Designing a minibinder against a Streptomyces N-acetyltransferase

The target is an N-acetyltransferase from Streptomyces, or possibly one domain of it.

Target sequence: MATDTGASRRLDQRFRVAEDGWGIAAAYTHARPASHHPDLRVPPGTACRYLLMLGIAARYRKQGGKFADEVLLDALYDMLEREPNHESVAVFARVDRHNLPSQKMLRRIGFQQVIPGTPERRLGWWLLTVDR

Starting binder: VIVEVEKSRVRKMETDKGKKWLRFYELRISDDGDEEESFDNGPNISYLGFSDPMEAFMAIMENPEIQKEIREIIKEYRKKRKKKKKKGDDDEE

Predicted complex (target, then binder):
Amino acid sequence: MATDTGASRRLDQRFRVAEDGWGIAAAYTHARPASHHPDLRVPPGTACRYLLMLGIAARYRKQGGKFADEVLLDALYDMLEREPNHESVAVFARVDRHNLPSQKMLRRIGFQQVIPGTPERRLGWWLLTVDR
Amino acid sequence: VIVEVEKSRVRKMETDKGKKWLRFYELRISDDGDEEESFDNGPNISYLGFSDPMEAFMAIMENPEIQKEIREIIKEYRKKRKKKKKKGDDDEE
Repeated sequence: MATDTGASRRLDQRFRVAEDGWGIAAAYTHARPASHHPDLRVPPGTACRYLLMLGIAARYRKQGGKFADEVLLDALYDMLEREPNHESVAVFARVDRHNLPSQKMLRRIGFQQVIPGTPERRLGWWLLTVDR
Repeated sequence: VIVEVEKSRVRKMETDKGKKWLRFYELRISDDGDEEESFDNGPNISYLGFSDPMEAFMAIMENPEIQKEIREIIKEYRKKRKKKKKKGDDDEE
């Protein structure tokens, strides 16, 4: 068995930033995992991508979440564009159990929590399958 | 860290202050031209082996020196795109 740090390698990672007149307004990054997570199931024929990070500038935070939702929708669109040979993409995200705003955003868009966060493992897993 | 703009798109997005036009740019981030960087349909994040993806993301969103560099690169991309648009618009005369 290979002895590494236990971190899985990421493939086809994409970074996007959004700019308005004041500077960087948002950014996100996503990638394919190099190996399966043992506790996550992806149906045959479905691509798998991780939404690794998504953020918005402070000037857009705490304002009802409209901009964050639009940025997340753009990220989902971008993930579909990166998997043209699949009918759908299973999008996974990890969110700290205490990060309620991010959890609310994910739930508004349609993500479901598939592995809850715990005091021992604070990051829960969220899933949305996006169909073309 | 080398940042190159590969693509852009313009989107009209809802914000809490109304609709705004935003430009989304795809960035390529590389470590000083390390040729070990590979692209499988896009930038290879593994060249950020100096930092994990969270460190790269935090720099993009919070480090003013990195943001300044990114904005300068975006300016150059927009200049090139403006020149290309002007060439296409020369047929209007």

Every structure and every effect on binding described here is a computed prediction, and none is a measurement.

Problem: What does Lys20Leu + Asn41Lys do to the starting binder?

Solution: Predicted binding is about the same, so the parent sequence, the best so far, stays. Leu20, on the binder's second strand, rests against target Tyr60, which lysine only grazed, but this brings no clear benefit. Loop position 41 has no lasting target contact with either side chain.

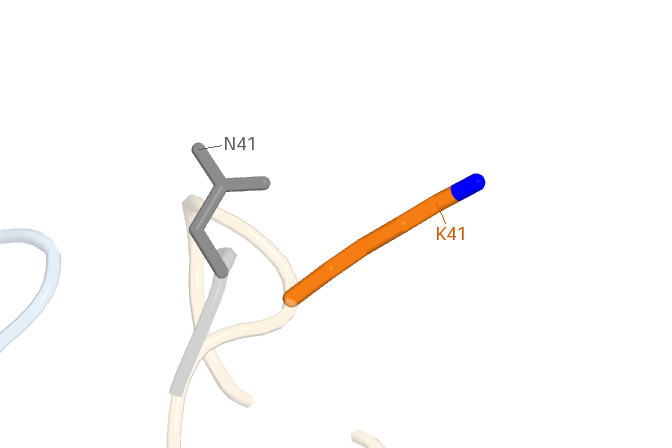
Asn41Lys, with the old binder overlaid on the new pose, the old side chain gray and the new orange; target residues, blue in these close-ups, are too distant to appear. Each close-up shows one of several predicted models, with close polar atoms joined by dashes; the text goes by what most predictions agree on, which may be fewer bonds.

Problem: How does Glu26Asp + Met54Ala compare with the parent?

Solution: It is predicted to stabilize the complex and becomes the parent. On the second strand, the shorter Asp26 keeps the salt bridges to target Arg14 and Arg16, while Ala54 in the third helix still touches target Met53. The binder shifts, bringing its Asp16 against target Gly64, Gly65 and Lys66 and costing its Arg9 a salt bridge to target Asp78. Smaller side chains may permit a better seating, though neither can be credited alone.

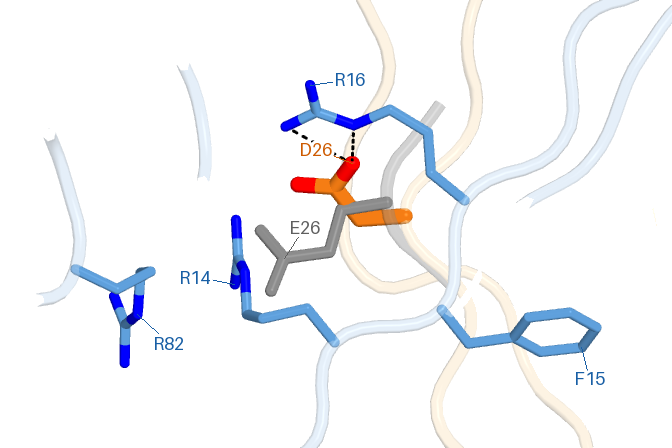
Glu26Asp beside target Arg14, Phe15, Arg16 and Arg82.

Problem: What follows from Tyr25Leu + Asn41Ser?

Solution: The variant is predicted to bind far more weakly and is dropped. No reliable bound arrangement emerges. Binder Tyr25 paired its backbone with target Val17 and both lay against and hydrogen-bonded to target Glu19. Leucine has no side-chain group for hydrogen bonding, and position 41 only brushed the target, so losing tyrosine is the likelier cause.

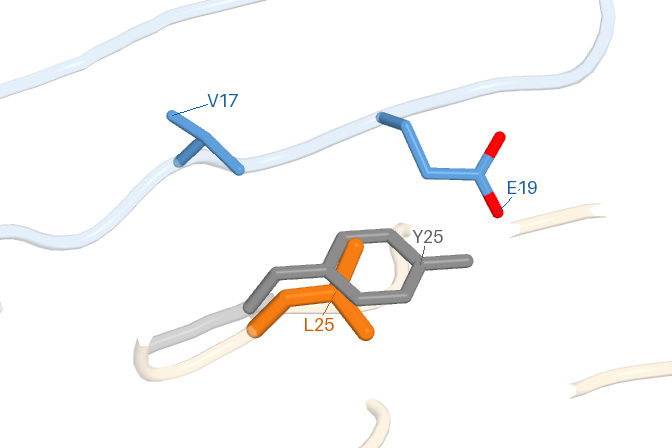
Tyr25Leu with target Val17 and Glu19.

Problem: How does the binder fare with Arg11Phe + Leu22Glu?

Solution: The pair is predicted to destabilize the complex, leaving its placement uncertain, and is not kept. Arg11, on the first strand, formed a salt bridge with target Asp74 that phenylalanine cannot make. Leu22, on the second, lay against target Glu19, Asp20 and Phe67, where a glutamate would plausibly be repelled by the acids.

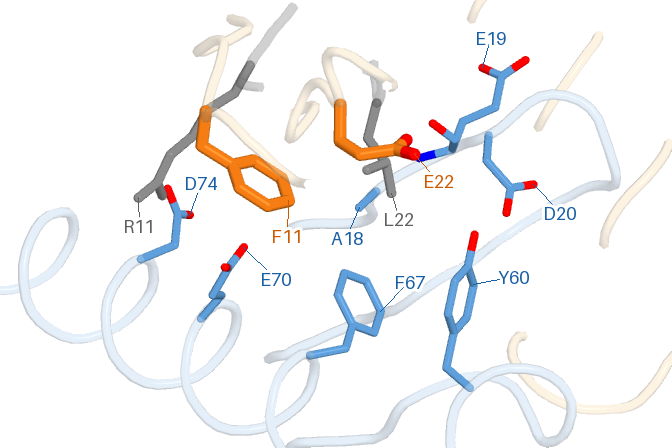
Leu22Glu and Arg11Phe near target Glu19, Asp20, Phe67 and Asp74.

Problem: What is the effect of Lys20Ile + Phe57Ala?

Solution: This design is predicted to bind more tightly and takes over as parent. Ile20 trades lysine's hydrogen bond to target Tyr60 for nonpolar contact with both Tyr60 and Phe67. In the third helix, Ala57 retains only target Met53 from phenylalanine's broad footprint. The binder resettles, and its Arg71 gains a salt bridge to target Glu19. Since leucine at 20 showed no gain earlier, either isoleucine's shape or the room freed at 57 may matter.

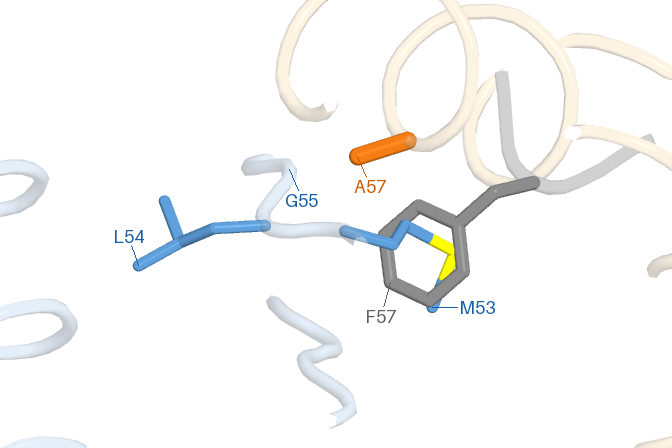
Phe57Ala near target Met53, Leu54 and Gly55, with the old binder overlaid on the new pose.

Problem: Where does Ile20Gly + Pro53Arg leave the design?

Solution: Weaker binding is predicted, and the parent stands. Gly20 has no side chain to cover target Tyr60 and Phe67. Arg53, in the third helix, gains a hydrogen bond to the backbone of target Leu52 but sits near the like charge of target Arg94. Lost packing and repulsion could both contribute.

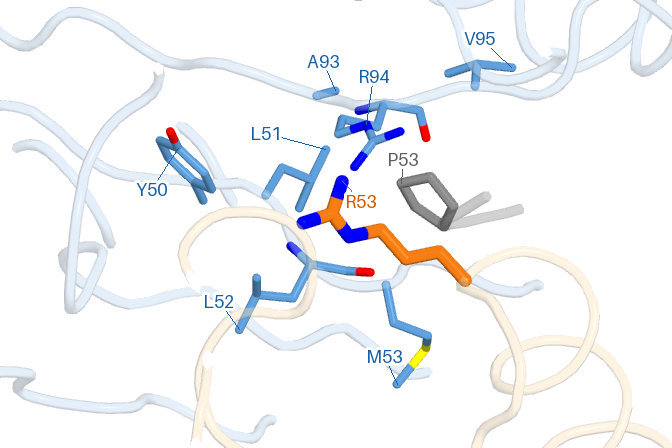
Pro53Arg near target Leu52, Met53 and Arg94.

Problem: What happens with Leu27Tyr + Asp52Gln?

Solution: The substitutions are predicted to destabilize the complex severely, with no dependable docking, and are discarded. Binder Leu27 paired its backbone with target Phe15 and nestled against Phe15 and Val17. A larger, more polar tyrosine may not fit there. Binder Asp52, a loop residue at the fringe, seems less likely to be responsible.

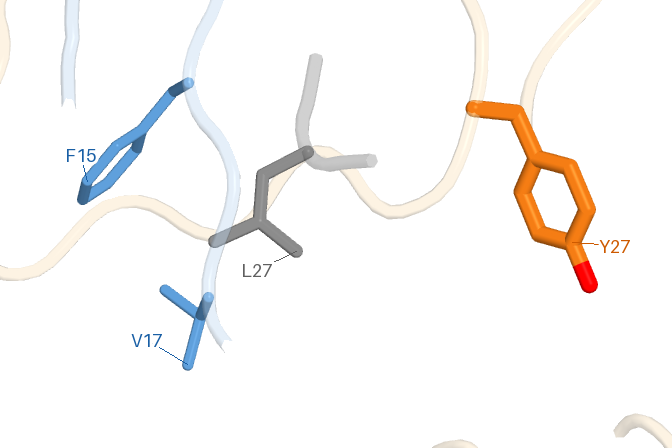
Leu27Tyr with target Phe15 and Val17, the variant overlaid on the earlier pose.

Problem: How does Tyr25His + Asp26Trp affect binding?

Solution: Predicted binding is much weaker, so the parent is unchanged. The binder finds no convincing position. Tryptophan removes the charge that paired with target Arg14 and Arg16, and histidine may be too short to reproduce tyrosine's contact with target Glu19.

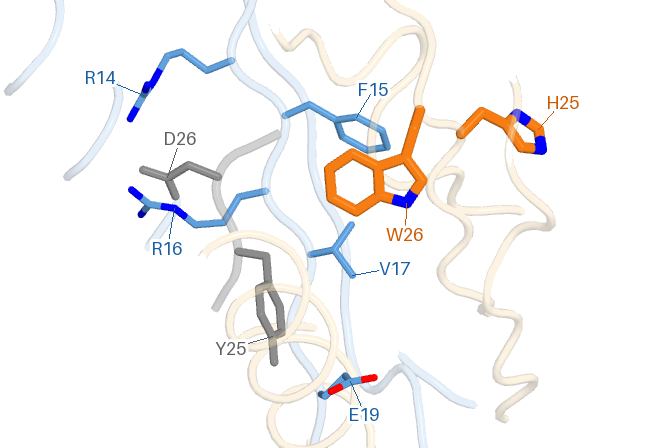
Tyr25His and Asp26Trp near target Arg14, Arg16, Val17 and Glu19, the variant overlaid on the earlier pose.

Problem: What comes of Arg23Met + Tyr25Glu?

Solution: A large destabilization is predicted, and the pair is set aside. The bound geometry is unresolved. Binder Arg23 held target Glu19 through its backbone, which methionine could also do, but the substitutions remove a positive charge and add a negative one near that acid. Leucine, histidine and glutamate at 25 all accompany large losses, which points to tyrosine without isolating it.

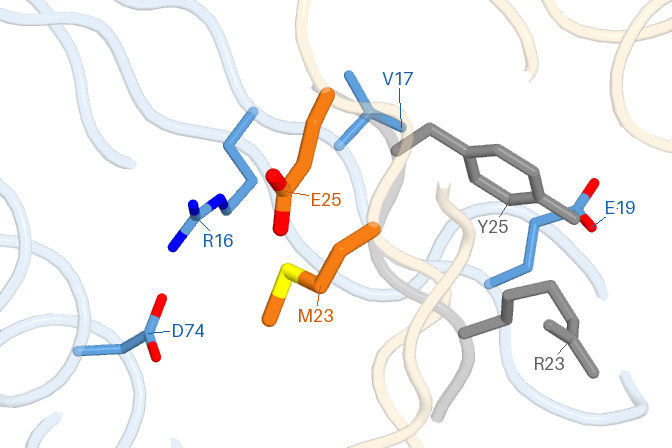
Tyr25Glu and Arg23Met near target Arg16, Val17 and Glu19, the variant overlaid on the earlier pose.

Problem: What does Asp52Leu + Ala56Leu change?

Solution: The complex is predicted to be about as stable as before, and the parent remains. Binder Leu56, in the third helix, reaches target Phe15, while position 52 makes no persistent contact. The binder moves and its Arg78 loses a salt bridge to target Glu19, perhaps offsetting the added packing.

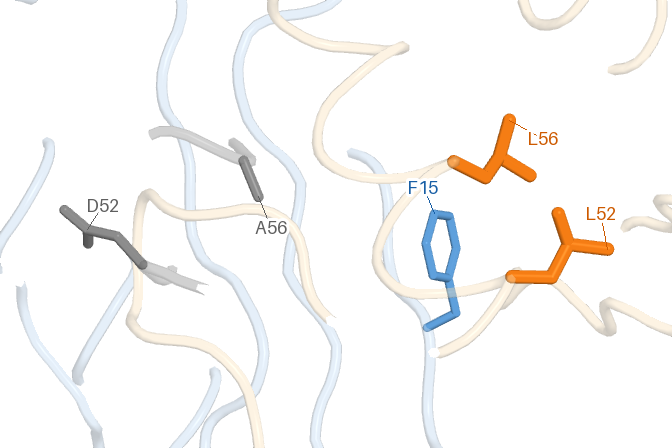
Asp52Leu and Ala56Leu with target Phe15, the old binder overlaid on the new pose.

Problem: How does Glu14Lys + Glu62Met perform?

Solution: It is predicted to bind more weakly and is not carried forward. On the first strand, Lys14 still touches target Glu70 but leaves target Lys66, as might be expected of like charges. In the third helix, Met62 gives up glutamate's salt bridge to target Arg61.

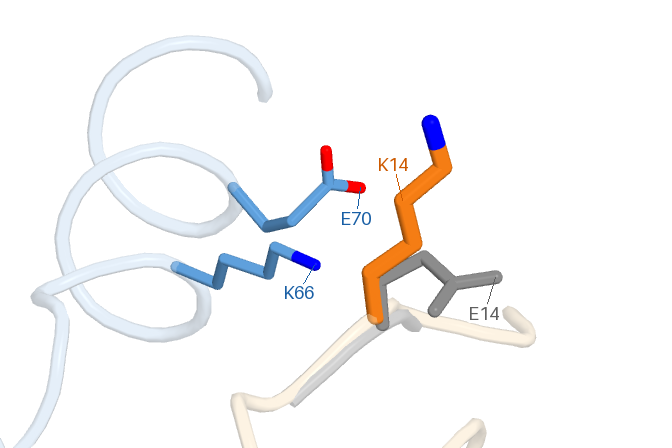
Glu14Lys beside target Lys66 and Glu70.

Problem: What results from Ala54His + Ile74Tyr?

Solution: The prediction is a less stable complex, so the parent is retained. Binder Ala54 only skimmed target Asn99, while Ile74, in the fourth helix, leaned on target Glu19. Neither replacement holds a contact, and the salt bridge from binder Arg78 to Glu19 disappears. These polar rings may suit their sites poorly.

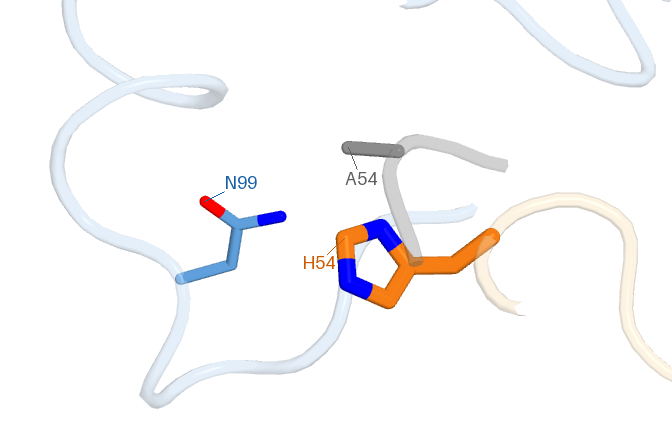
Ala54His near target Asn99, with the old binder overlaid on the new pose.

Problem: What does the binder make of Thr15Lys + Glu62Gln?

Solution: The pair is predicted to destabilize the complex and is left behind. In the loop between the binder's first two strands, Thr15 touched target Tyr60 and Phe67, whereas lysine keeps only Tyr60. Neutral Gln62 loses the salt bridge to target Arg61, as methionine did, suggesting that the acid is useful here.

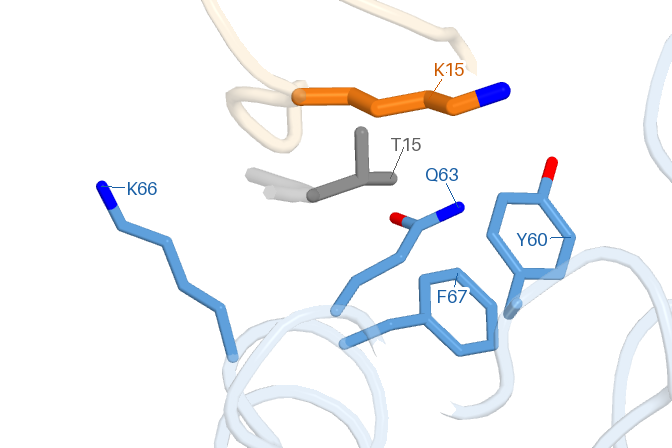
Thr15Lys among target Tyr60, Gln63, Lys66 and Phe67.

Problem: How does Asp16Glu + Met58Arg turn out?

Solution: Tighter binding is predicted, making this the new parent. Binder Glu16 keeps aspartate's hydrogen bonds to the backbone of target Gly65 and Lys66, though it loses touch with Gly64. Position 58, in the third helix, has no regular contact before or after. Binder Ile70 newly meets target Ile24, but the contacts do not clearly explain the gain.

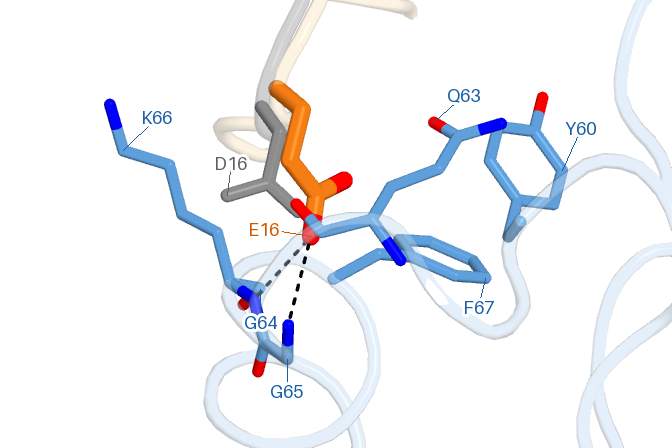
Asp16Glu near target Gln63, Gly64, Gly65 and Lys66.

Problem: What effect has Arg11Leu + Glu16Tyr?

Solution: The variant is predicted to bind more weakly and is passed over. Binder Leu11 forfeits the salt bridge to target Asp74, and Tyr16 leaves the target segment from Gln63 to Lys66. A carboxylate accepts hydrogen bonds from backbone NH groups well, a role that tyrosine probably cannot fill here.

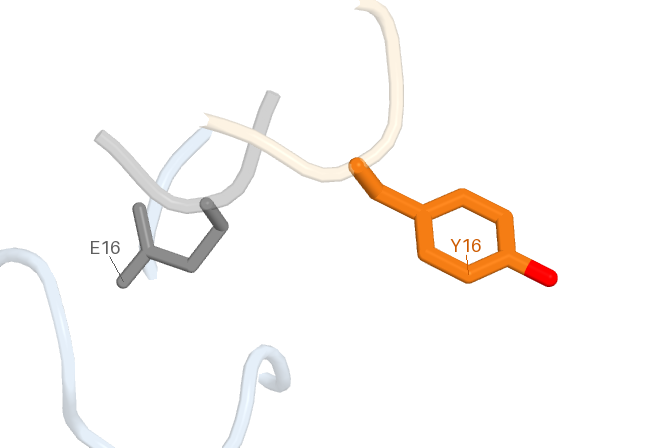
Glu16Tyr, with the old binder overlaid on the new pose and no target residue near enough to draw.

Problem: How does Leu22Gln + Arg23Lys compare?

Solution: It is predicted to destabilize the complex greatly, leaving no trustworthy binding mode, and the parent stays. Binder Leu22 covered target Ala18, Asp20 and Phe67. Lys23 preserves the charge and could retain the backbone bond to target Glu19, so suspicion falls on polar Gln22, although both positions have also changed in earlier losses.

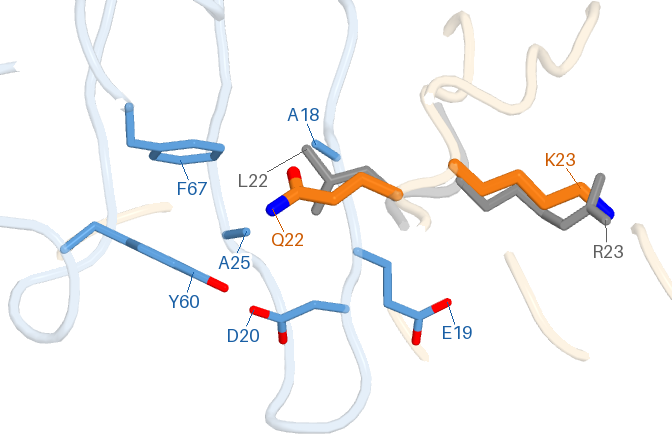
Leu22Gln and Arg23Lys near target Ala18, Glu19, Asp20 and Phe67.

Problem: What happens on introducing Glu16Asp + Glu37Met?

Solution: Predicted binding weakens, and the substitutions are not adopted. Binder Asp16 actually adds a hydrogen bond to the backbone of target Gly64, and position 37, in the first helix, stays clear of the target. The binder shifts, however, and its Glu62 loses target Arg61. The result fits a preference for glutamate at 16, but the local contacts do not account for it.

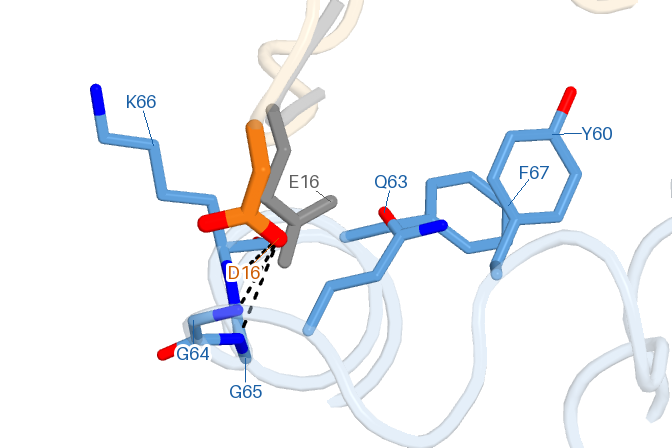
Glu16Asp beside target Gln63, Gly64, Gly65 and Lys66.

Problem: Where does Phe24Ile + Ile74Phe lead?

Solution: The pair is predicted to stabilize the complex and is kept. On the second strand, Ile24 retains target Arg16 but releases Ala18 and Asp74. Binder Phe74 touches target Val17 and Ile24, where isoleucine had met Glu19, and a shift brings binder Pro53 onto target Gln13 and Phe15. This nonpolar patch may suit phenylalanine better than the tyrosine tried earlier, though the accompanying substitutions differ.

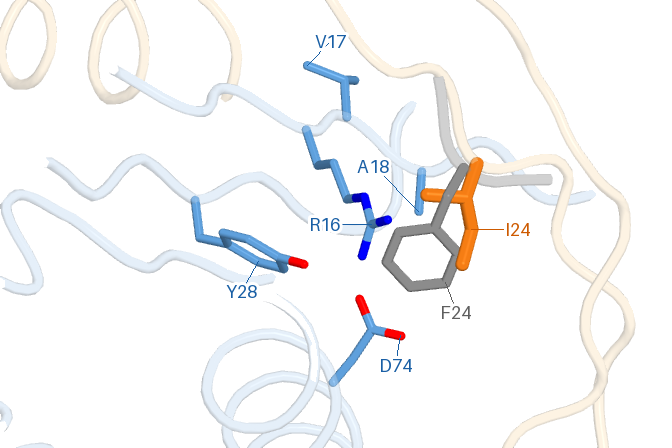
Phe24Ile near target Arg16, Ala18 and Asp74.

That design is the best overall and is predicted to bind far more tightly than the starting binder, with a confidently modelled interface. It carries Glu26Asp + Met54Ala, Lys20Ile + Phe57Ala, Asp16Glu + Met58Arg and Phe24Ile + Ile74Phe.

Final sequence: VIVEVEKSRVRKMETEKGKIWLRIYDLRISDDGDEEESFDNGPNISYLGFSDPAEAARAIMENPEIQKEIREIFKEYRKKRKKKKKKGDDDEE

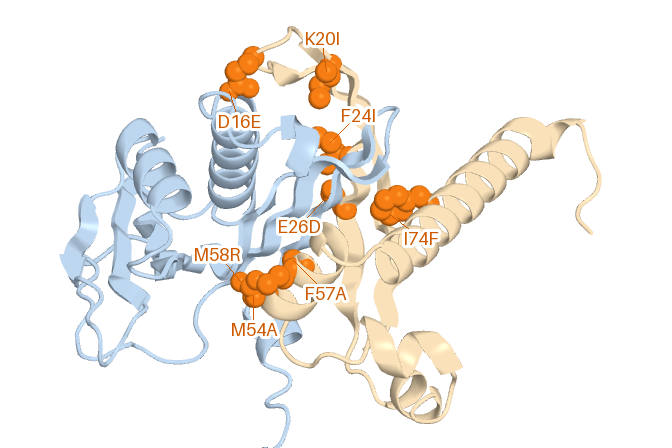
The final complex, with the target pale blue, the binder pale orange and side chains that differ from the start as orange spheres.

The predictions favor a binder whose positions 23, 25 and 27 pair by their backbones with target Glu19, Val17 and Phe15, with tyrosine at 25 and leucine at 27. They favor nonpolar side chains around the target's exposed hydrophobic surfaces: binder Met13, Ile20 and Leu22 at Phe67, binder Ile29 and Ile60 at Phe15, and binder Met61 and Phe74 at Ile24. Small residues at binder positions 54 and 57 appear to help the helix settle.

Around this core, the predictions favor complementary charges: binder Arg11 for target Asp74, an acid at 26 for target Arg14 and Arg16, Glu14 for target Lys66, and Arg71 and Arg78 for target Glu19. An acid at binder position 16 suits the target backbone from Gly64 to Lys66, and Glu62 seems worth keeping, though its bridge to target Arg61 is absent from the final model. Since every step changes a pair of residues, these preferences are inferences. On that basis, the changes to avoid are replacing Tyr25, enlarging Leu27, making Leu22 polar, stripping the side chain from position 20 and placing like charges side by side across the interface.